The target was the acyl carrier protein MbtL from Mycobacterium sp.

Target sequence: MQTSNSESVSAALTEILRDDMNVDIRRVTRESRLIDDVGLDSVAFAVGMVAIEDRLGVALTEEDLLSCDTVGDLEAAIQAKVPSSPSGQ

Starting antibody Fv, with the heavy chain (HC) and light chain (LC) each numbered sequentially: VH: EVQLVQSGAEVKKPGASVKVSCKASGYTFTKYIIHWVRQAPGQGLEWIGGIRPKNGKTKYRRKFQGRVTMTADTSTSTVYMELSSLRSEDTAVYYCTRLGWRLIYDYLDYWGQGTLVTVSS VL: DVQVTQSPSSLSASVGDRVTITCRSSQSTNPRVAKLLLSWYLHKPGKAPQLLIYGASNRASGVPDRFSGSGSGTDFTLTISSLQPEDFATYYCLQAVQPPWTFGQGTKVEIK

Predicted starting complex, target first:
């Protein structure tokens, strides 16, 4: 069975938003703006950054996060740093 | 350049109220939270609360809840802090300060000049 | 509420001395989150406070490199590597993990 990297990152990010950052994900989409629509504050961003590193092995920089406006932007920033699958692909 | 300019010194009697203004300039007013911090004579800095001008949402330190009201007027880029039922221990210099925003960091990057409020009989 | 204790409350030093001020938080949250939301301020009589360090270790714009910050979890330090005449002031740390935001009680650095 193969799961695309983007599907795996998307699922993990959704769980981090729901479980670690206490976001009500029922109306969250890739187009949702992290601050204006989701309502994240600095503590939520700090918690999220730590959870992303712990669960996905991805260390986002401040510059990476500052370039993100939407959930989709954040997912793409994570995706760009996730190691490729090693199994001959 | 970012500036926060506060109203002048006030002398009040116990039981009165005071309203201090803080006019912001040099940045997009609605983008940044404004906090209030005070320093009583011989004491350290004490956080009072903050307001998000975009939607008027406030958070207050518990000891001030019920006595403090913060408001923002986006048309004049001005924040107000009103403290009621004044007591002598409210004598302090009151500062407005801007919450610097770097996403994962919170810090107070620009400060008003301070407003001395003296509460005496 | 998170309690923040600075040490020492005051110190006397000469120009050129190395000065170290500590800030201890009662906070039990994730040490990496705590570090991101710790800042240091300088306050001189008759002037507004001035930001020195944010995120425990990042110098604010225009702050000389003799100022450095370090630490994580509950223990943080501000170091002035070679004290200058303009550095005689009171220094405060601030934790901003959750309200109420709490300052340390301050450390007054005086001329010896």
């Amino acid at each position: 069975m193969q799961t695309s990297n983007s599907e795996s990152v998307s699922a993990a990010l959704t769980e981090i938003l729901r479980d670690d950052m206490n976001v009500d994900i029922r109306r969250v989409t890739r187009e949702s703006r992290l601050i204006d629509d989701v309502g994240l504050d600095s503590v939520a961003f700090a918690v999220g950054m730590v959870a992303i590193e712990d669960r996905l092995g991805v260390a986002l920089t401040e510059e990476d996060l500052l370039s993100c406006d939407t959930v989709g932007d954040l997912e793409a920033a994570i995706q760009a740093k996730v190691p490729s699958s090693p199994s001959g692909q | 350049e970012v500036q926060l300019v506060q109203s002048g010194a006030e002398v009040k009697k116990p039981g009165a109220s005071v309203k201090v203004s803080c006019k912001a300039s040099g940045y997009t007013f609605t983008k940044y939270i404004i906090h209030w911090v005070r320093q009583a004579p011989g004491q350290g800095l004490e956080w009072i609360g903050g307001i998000r001008p975009k939607n008027g949402k406030t958070k207050y330190r518990r000891k001030f809840q019920g006595r403090v009201t913060m408001t923002a007027d986006t048309s004049t880029s001005t924040v107000y802090m009103e403290l009621s039922s004044l007591r002598s221990e409210d004598t302090a210099v009151y500062y407005c300060t801007r919450l610097g925003w770097r996403l994962i960091y919170d810090y107070l990057d620009y400060w008003g000049q301070g407003t001395l409020v003296t509460v005496s009989s | 509420d998170v309690q923040v204790t600075q040490s020492p409350s005051s110190l006397s030093a000469s120009v050129g001395d190395r000065v170290t001020i500590t800030c201890r938080s009662s906070q039990s949250t994730n040490p990496r989150v705590a570090k991101l939301l710790l800042s240091w301020y300088l306050h001189k009589p008759g002037k507004a406070p001035q930001l020195l360090i944010y995120g425990a270790s990042n110098r604010a714009s225009g702050v000389p490199d003799r100022f450095s910050g370090s630490g994580s979890g509950t223990d943080f330090t501000l170091t002035i590597s070679s004290l200058q005449p303009e550095d005689f002031a009171t220094y405060y740390c601030l934790q901003a993990v959750q309200p109420p935001w709490t300052f340390g009680q301050g450390t007054k650095v005086e001329i010896k």

All structures and effects on binding described here were predicted by computer, and none was measured in a laboratory.

## Trial 1: LC Arg32Phe

LC Arg32Phe, in CDR-L1, gave a poorer predicted binder than the starting design, which remained the template (the best design so far). The substitution traded a flexible, positively charged side chain for a hydrophobic ring. Neither design could be placed reliably on MbtL, so no particular contact explained the loss.

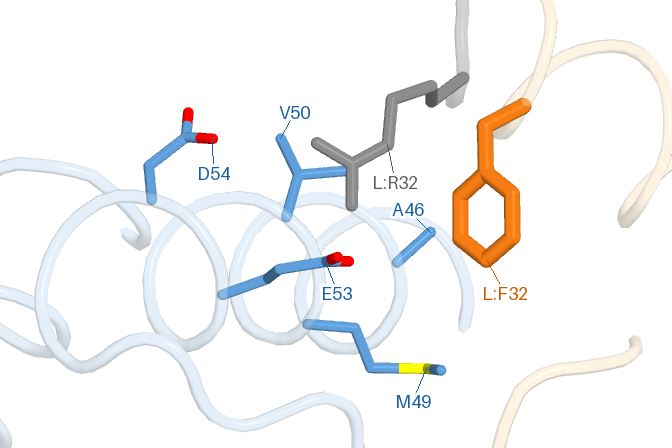
LC Arg32Phe, with the old side chain in gray, the new one in orange, and target Ala46, Met49, Val50, Glu53 and Asp54 in blue. In every panel, a dashed line is a polar contact in that particular model; the discussion ignores those that don't recur across predictions.

## Trial 2: LC Arg32Tyr

Computed binding also went down with LC Arg32Tyr. The binding mode stayed uncertain, and a ring carrying a hydrogen-bonding hydroxyl was still no replacement for arginine.

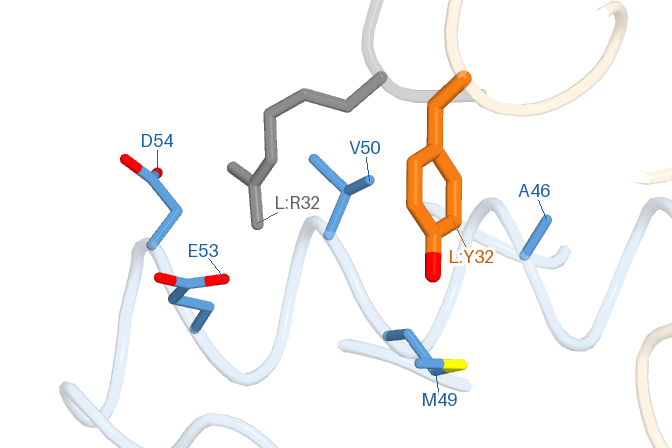
LC Arg32Tyr with target Ala46, Met49, Val50, Glu53 and Asp54.

## Trial 3: LC Arg32His

The predicted effect of LC Arg32His was negative, again without a dependable model of the complex. Histidine is polar but mostly uncharged at neutral pH. Together with the phenylalanine and tyrosine results, this suggested that the position favored arginine's charge, reach or flexibility over a ring.

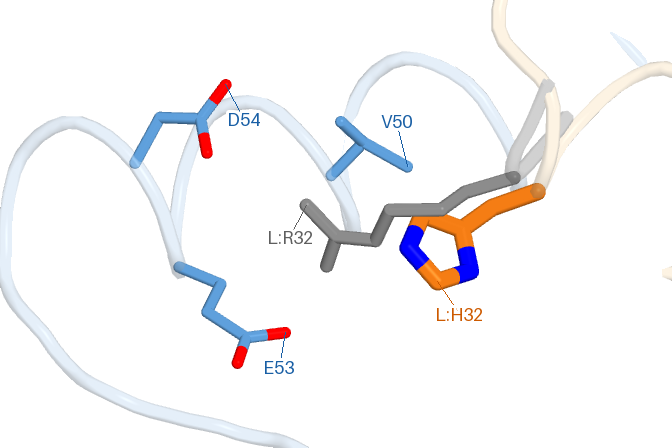
LC Arg32His with target Val50, Glu53 and Asp54.

## Trial 4: HC Lys54His

HC Lys54His, in CDR-H2, left predicted affinity essentially unchanged and was not adopted. No contacts could be assigned with confidence to either residue, so the trial said little about what this position preferred.

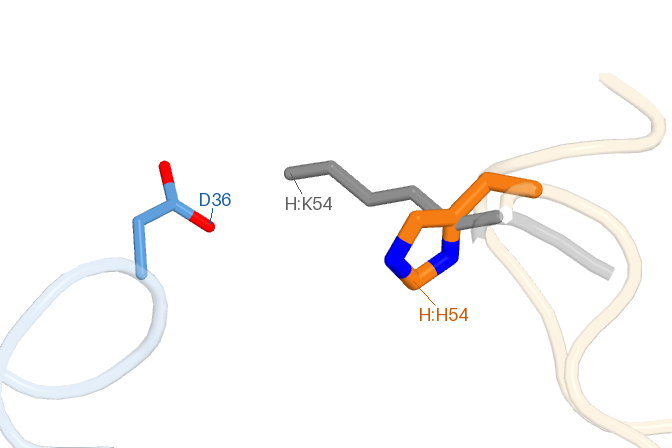
HC Lys54His with target Asp36.

## Trial 5: HC Asp106Tyr

In CDR-H3, HC Asp106Tyr was predicted to destabilize the complex, and the aspartate stayed. Either the lost carboxylate or the added bulk could have been responsible, but the antibody's placement was too uncertain to tell.

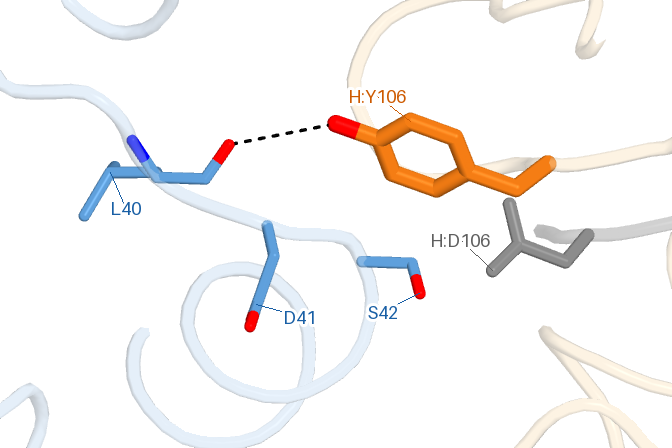
HC Asp106Tyr with target Leu40, Asp41 and Ser42.

## Trial 6: HC Leu103Arg

HC Leu103Arg, also in CDR-H3, produced a far better predicted binder and became the template. The antibody now settled into a defined position on MbtL. The backbone of HC Arg103 hydrogen-bonded to target Ser42, while its side chain lay against target Phe45, Leu65 and Leu66 and hydrogen-bonded to the backbone of target Leu65 and Cys68.

Arginine probably suited this site because its aliphatic stem can cover hydrophobic surface while its guanidinium tip donates hydrogen bonds. Backbone carbonyls are often available where a helix gives way to a loop, as it did here, and a leucine side chain has no donor to offer them.

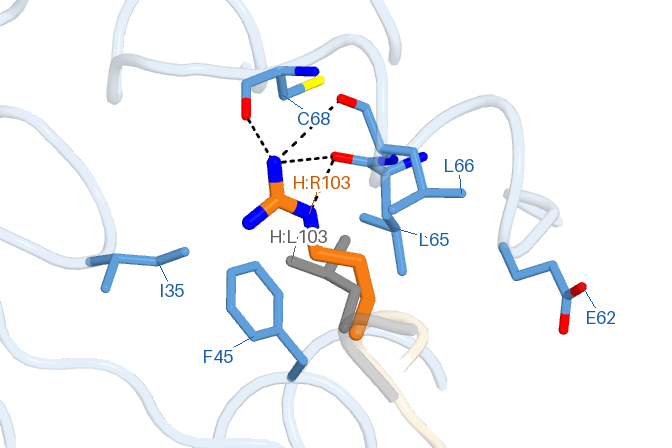
HC Leu103Arg with target Ile35, Phe45, Glu62, Leu65, Leu66 and Cys68.

## Trial 7: LC Val33Thr

Predicted affinity was much lower with LC Val33Thr. In the template, this CDR-L1 valine rested on a helical patch formed by target Ala46, Val47 and Val50. With threonine, the complex was no longer modelled with confidence. The two side chains are nearly the same shape, so the likely cost was putting a hydroxyl in place of a methyl against a nonpolar surface.

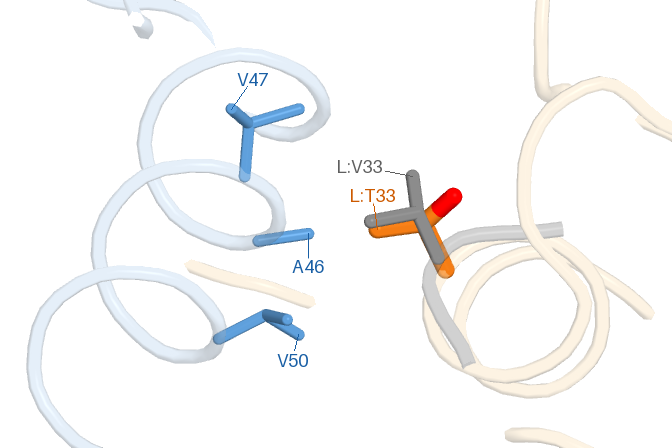
LC Val33Thr with target Ala46, Val47 and Val50.

## Trial 8: HC Arg103Ala

HC Arg103Ala sent computed binding sharply down, and the defined binding mode disappeared. A lone methyl group presumably could not cover target Phe45, Leu65 and Leu66 as arginine had, and it could not donate hydrogen bonds to the target backbone.

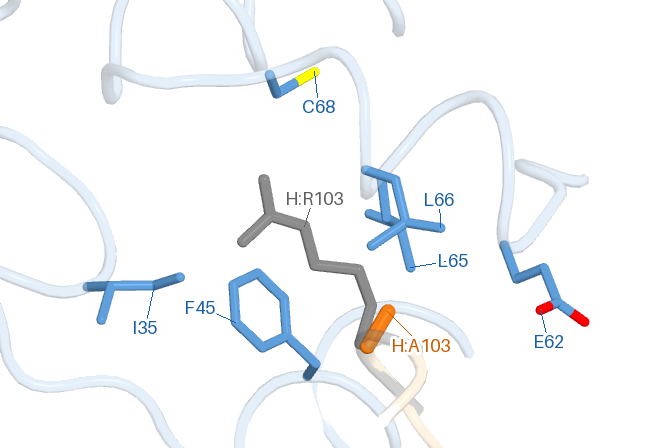
HC Arg103Ala with target Ile35, Phe45, Glu62, Leu65, Leu66 and Cys68.

## Trial 9: LC Arg32Lys

The LC Arg32Lys variant was a poorer predicted binder than the template. Both arginine and lysine leaned on target Val50 and formed a salt bridge with target Asp54, so the contacts did not explain the difference. Arginine's broader, planar head may have paired better with the carboxylate. Positive charge alone seemed insufficient, and LC Arg32 was kept.

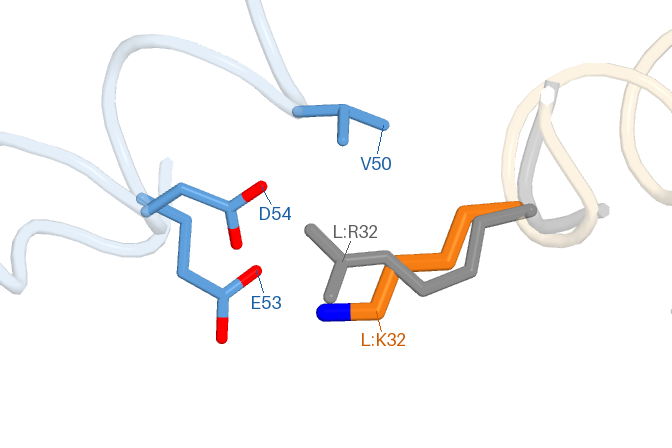
LC Arg32Lys with target Val50, Glu53 and Asp54.

## Trial 10: LC Leu37Phe

LC Leu37Phe, in CDR-L1, was predicted to stabilize the complex and joined HC Arg103 in the template. Leucine had contacted only target Val43, whereas phenylalanine spread across target Ser42, Val43 and Ala46. Small side chains such as serine and alanine leave a shallow surface on a helix, which a flat ring plausibly covered better. The gain came even though neighboring LC Leu36 lost its close contact with target Ala46.

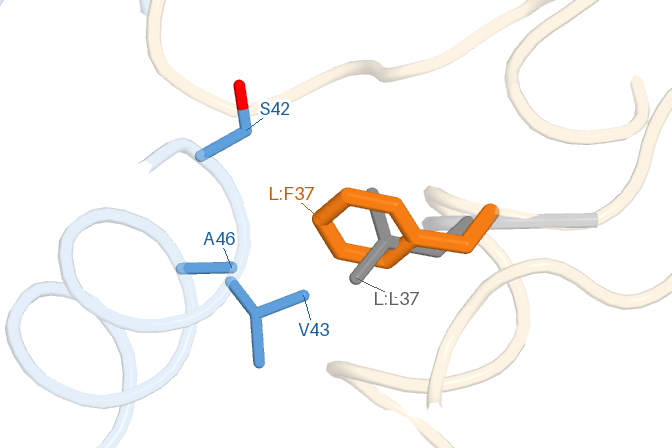
LC Leu37Phe with target Ser42, Val43 and Ala46.

## Trial 11: HC Arg103Ser

HC Arg103Ser had a strongly negative predicted effect. Even with LC Phe37 present, the antibody could no longer be positioned reliably. Serine can donate a hydrogen bond, but it was probably too short to reach the backbone of target Leu65 and Cys68, and it offered little surface to the hydrophobic patch around target Phe45.

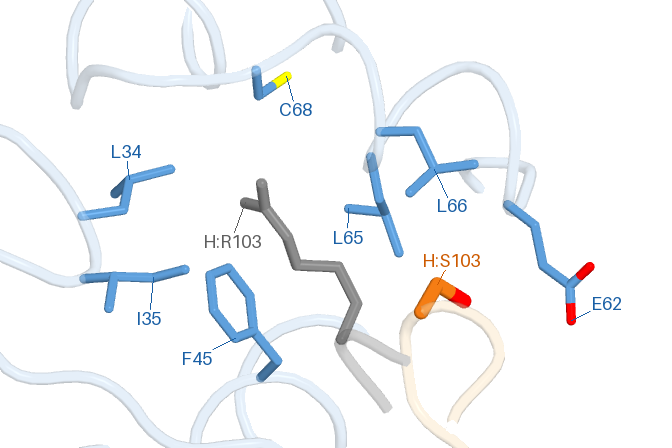
HC Arg103Ser with target Leu34, Ile35, Phe45, Glu62, Leu65, Leu66 and Cys68.

## Trial 12: HC Arg103Val

With HC Arg103Val, predicted affinity was lower, though the drop was smaller than with serine. Valine preserved the backbone hydrogen bond to target Ser42 and the contacts with target Phe45, Leu65 and Leu66, but lost the hydrogen bonds to the backbone of target Leu65 and Cys68.

This suggested that nonpolar contact supplied part of arginine's contribution and the polar tip added to it. Hydrophobicity alone was no guarantee, since leucine here had given no defined complex, although that design also lacked LC Phe37.

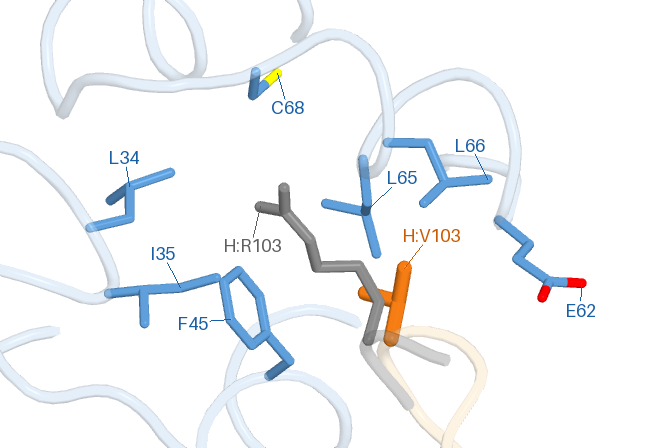
HC Arg103Val with target Leu34, Ile35, Phe45, Glu62, Leu65, Leu66 and Cys68.

## Trial 13: LC Leu36Phe

Computed binding went up with LC Leu36Phe, and this CDR-L1 substitution was carried forward. Leucine had only grazed target Ala46 and Met49, while phenylalanine sat firmly against both. The larger ring probably closed a gap, and aromatic rings generally pair well with methionine. A salt bridge between LC Arg32 and target Glu53 was lost at the same time, a cost that the added packing apparently outweighed.

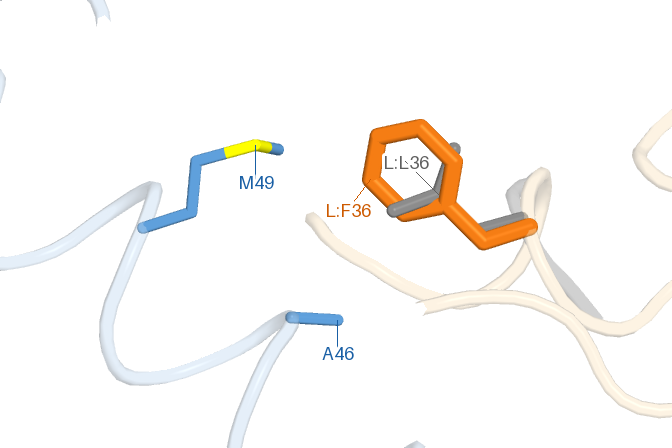
LC Leu36Phe with target Ala46 and Met49.

## Trial 14: HC Arg102Tyr

HC Arg102Tyr, in CDR-H3, made a far poorer predicted binder. Arginine had lain along target Glu62 and formed a salt bridge with it. Tyrosine still touched that glutamate and also reached target Leu66, but it could not pair with the charge. The salt bridge therefore appeared to be worth much more than the extra nonpolar contact.

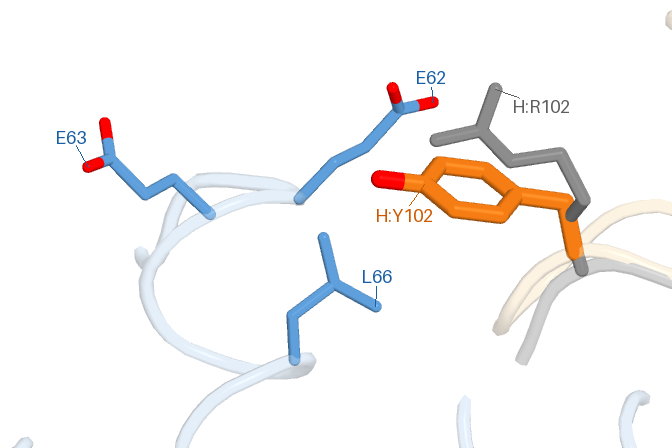
HC Arg102Tyr with target Glu62, Glu63 and Leu66.

## Trial 15: LC Val33Tyr

LC Val33Tyr was predicted to destabilize the complex severely. Valine in this template and tyrosine in the variant both touched target Ala46 and Val47, so the contacts left the drop unexplained. Given the threonine result, a reasonable inference was that the site needed a side chain both compact and fully nonpolar.

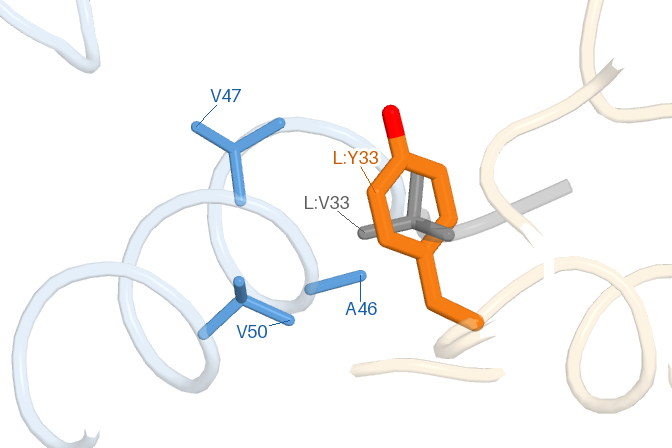
LC Val33Tyr with target Ala46, Val47 and Val50.

## Trial 16: HC Ile104Leu

The predicted effect of HC Ile104Leu, in CDR-H3, was negative, and isoleucine was retained. Isoleucine nestled against target Phe45, Ala46 and Met49. Leucine kept those partners and added target Glu62 and Leu65, so lost contact was not the explanation. The beta-branched isoleucine may have fitted more snugly or held the loop in a better shape.

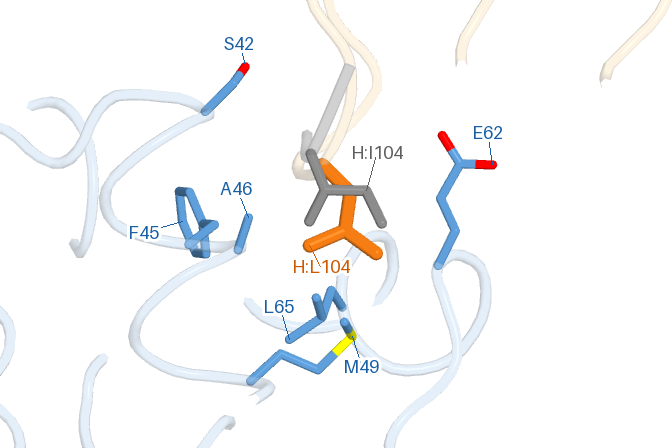
HC Ile104Leu with target Ser42, Phe45, Ala46, Met49, Glu62 and Leu65.

## The best design and what MbtL favored

The best design was HC Leu103Arg + LC Leu36Phe + LC Leu37Phe. It was a far better predicted binder than the starting design, and its interface was modelled with moderate confidence.

Final sequence: VH: EVQLVQSGAEVKKPGASVKVSCKASGYTFTKYIIHWVRQAPGQGLEWIGGIRPKNGKTKYRRKFQGRVTMTADTSTSTVYMELSSLRSEDTAVYYCTRLGWRRIYDYLDYWGQGTLVTVSS VL: DVQVTQSPSSLSASVGDRVTITCRSSQSTNPRVAKFFLSWYLHKPGKAPQLLIYGASNRASGVPDRFSGSGSGTDFTLTISSLQPEDFATYYCLQAVQPPWTFGQGTKVEIK

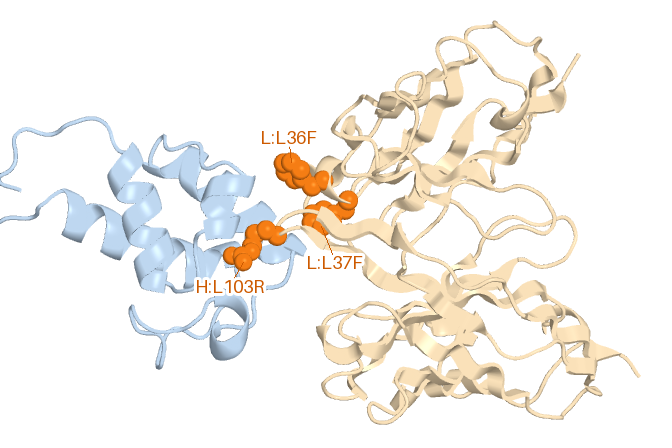
The whole final complex, with the target in pale blue, the binder in pale orange, and the side chains that differ from the start as orange spheres.

The predictions favored a binder that covered MbtL's hydrophobic helical surface with CDR-H3 and CDR-L1 and met the nearby acidic residues with arginines. The largest gain came from arginine at HC 103, which combined contact with target Phe45, Leu65 and Leu66 with hydrogen bonds to the target backbone. Around target Ala46, the preferred side chains were phenylalanine at LC 36 and LC 37, a compact valine at LC 33 and isoleucine at HC 104. HC Arg102 paired with target Glu62, LC Arg32 paired with target Asp54, and HC Asp106 hydrogen-bonded to target Ser42. HC Trp101 and HC Tyr105 touched target Ile35 and Glu62, respectively, but were never varied.

The predictions argued most strongly against alanine or serine at HC 103, a polar or bulky residue at LC 33, and trading the HC Arg102 salt bridge for an aromatic contact. They also disfavored rings at LC 32, tyrosine at HC 106, and even the conservative LC Arg32Lys and HC Ile104Leu. Added rings raised predicted affinity only where they replaced leucines and extended coverage of the largely nonpolar helix face.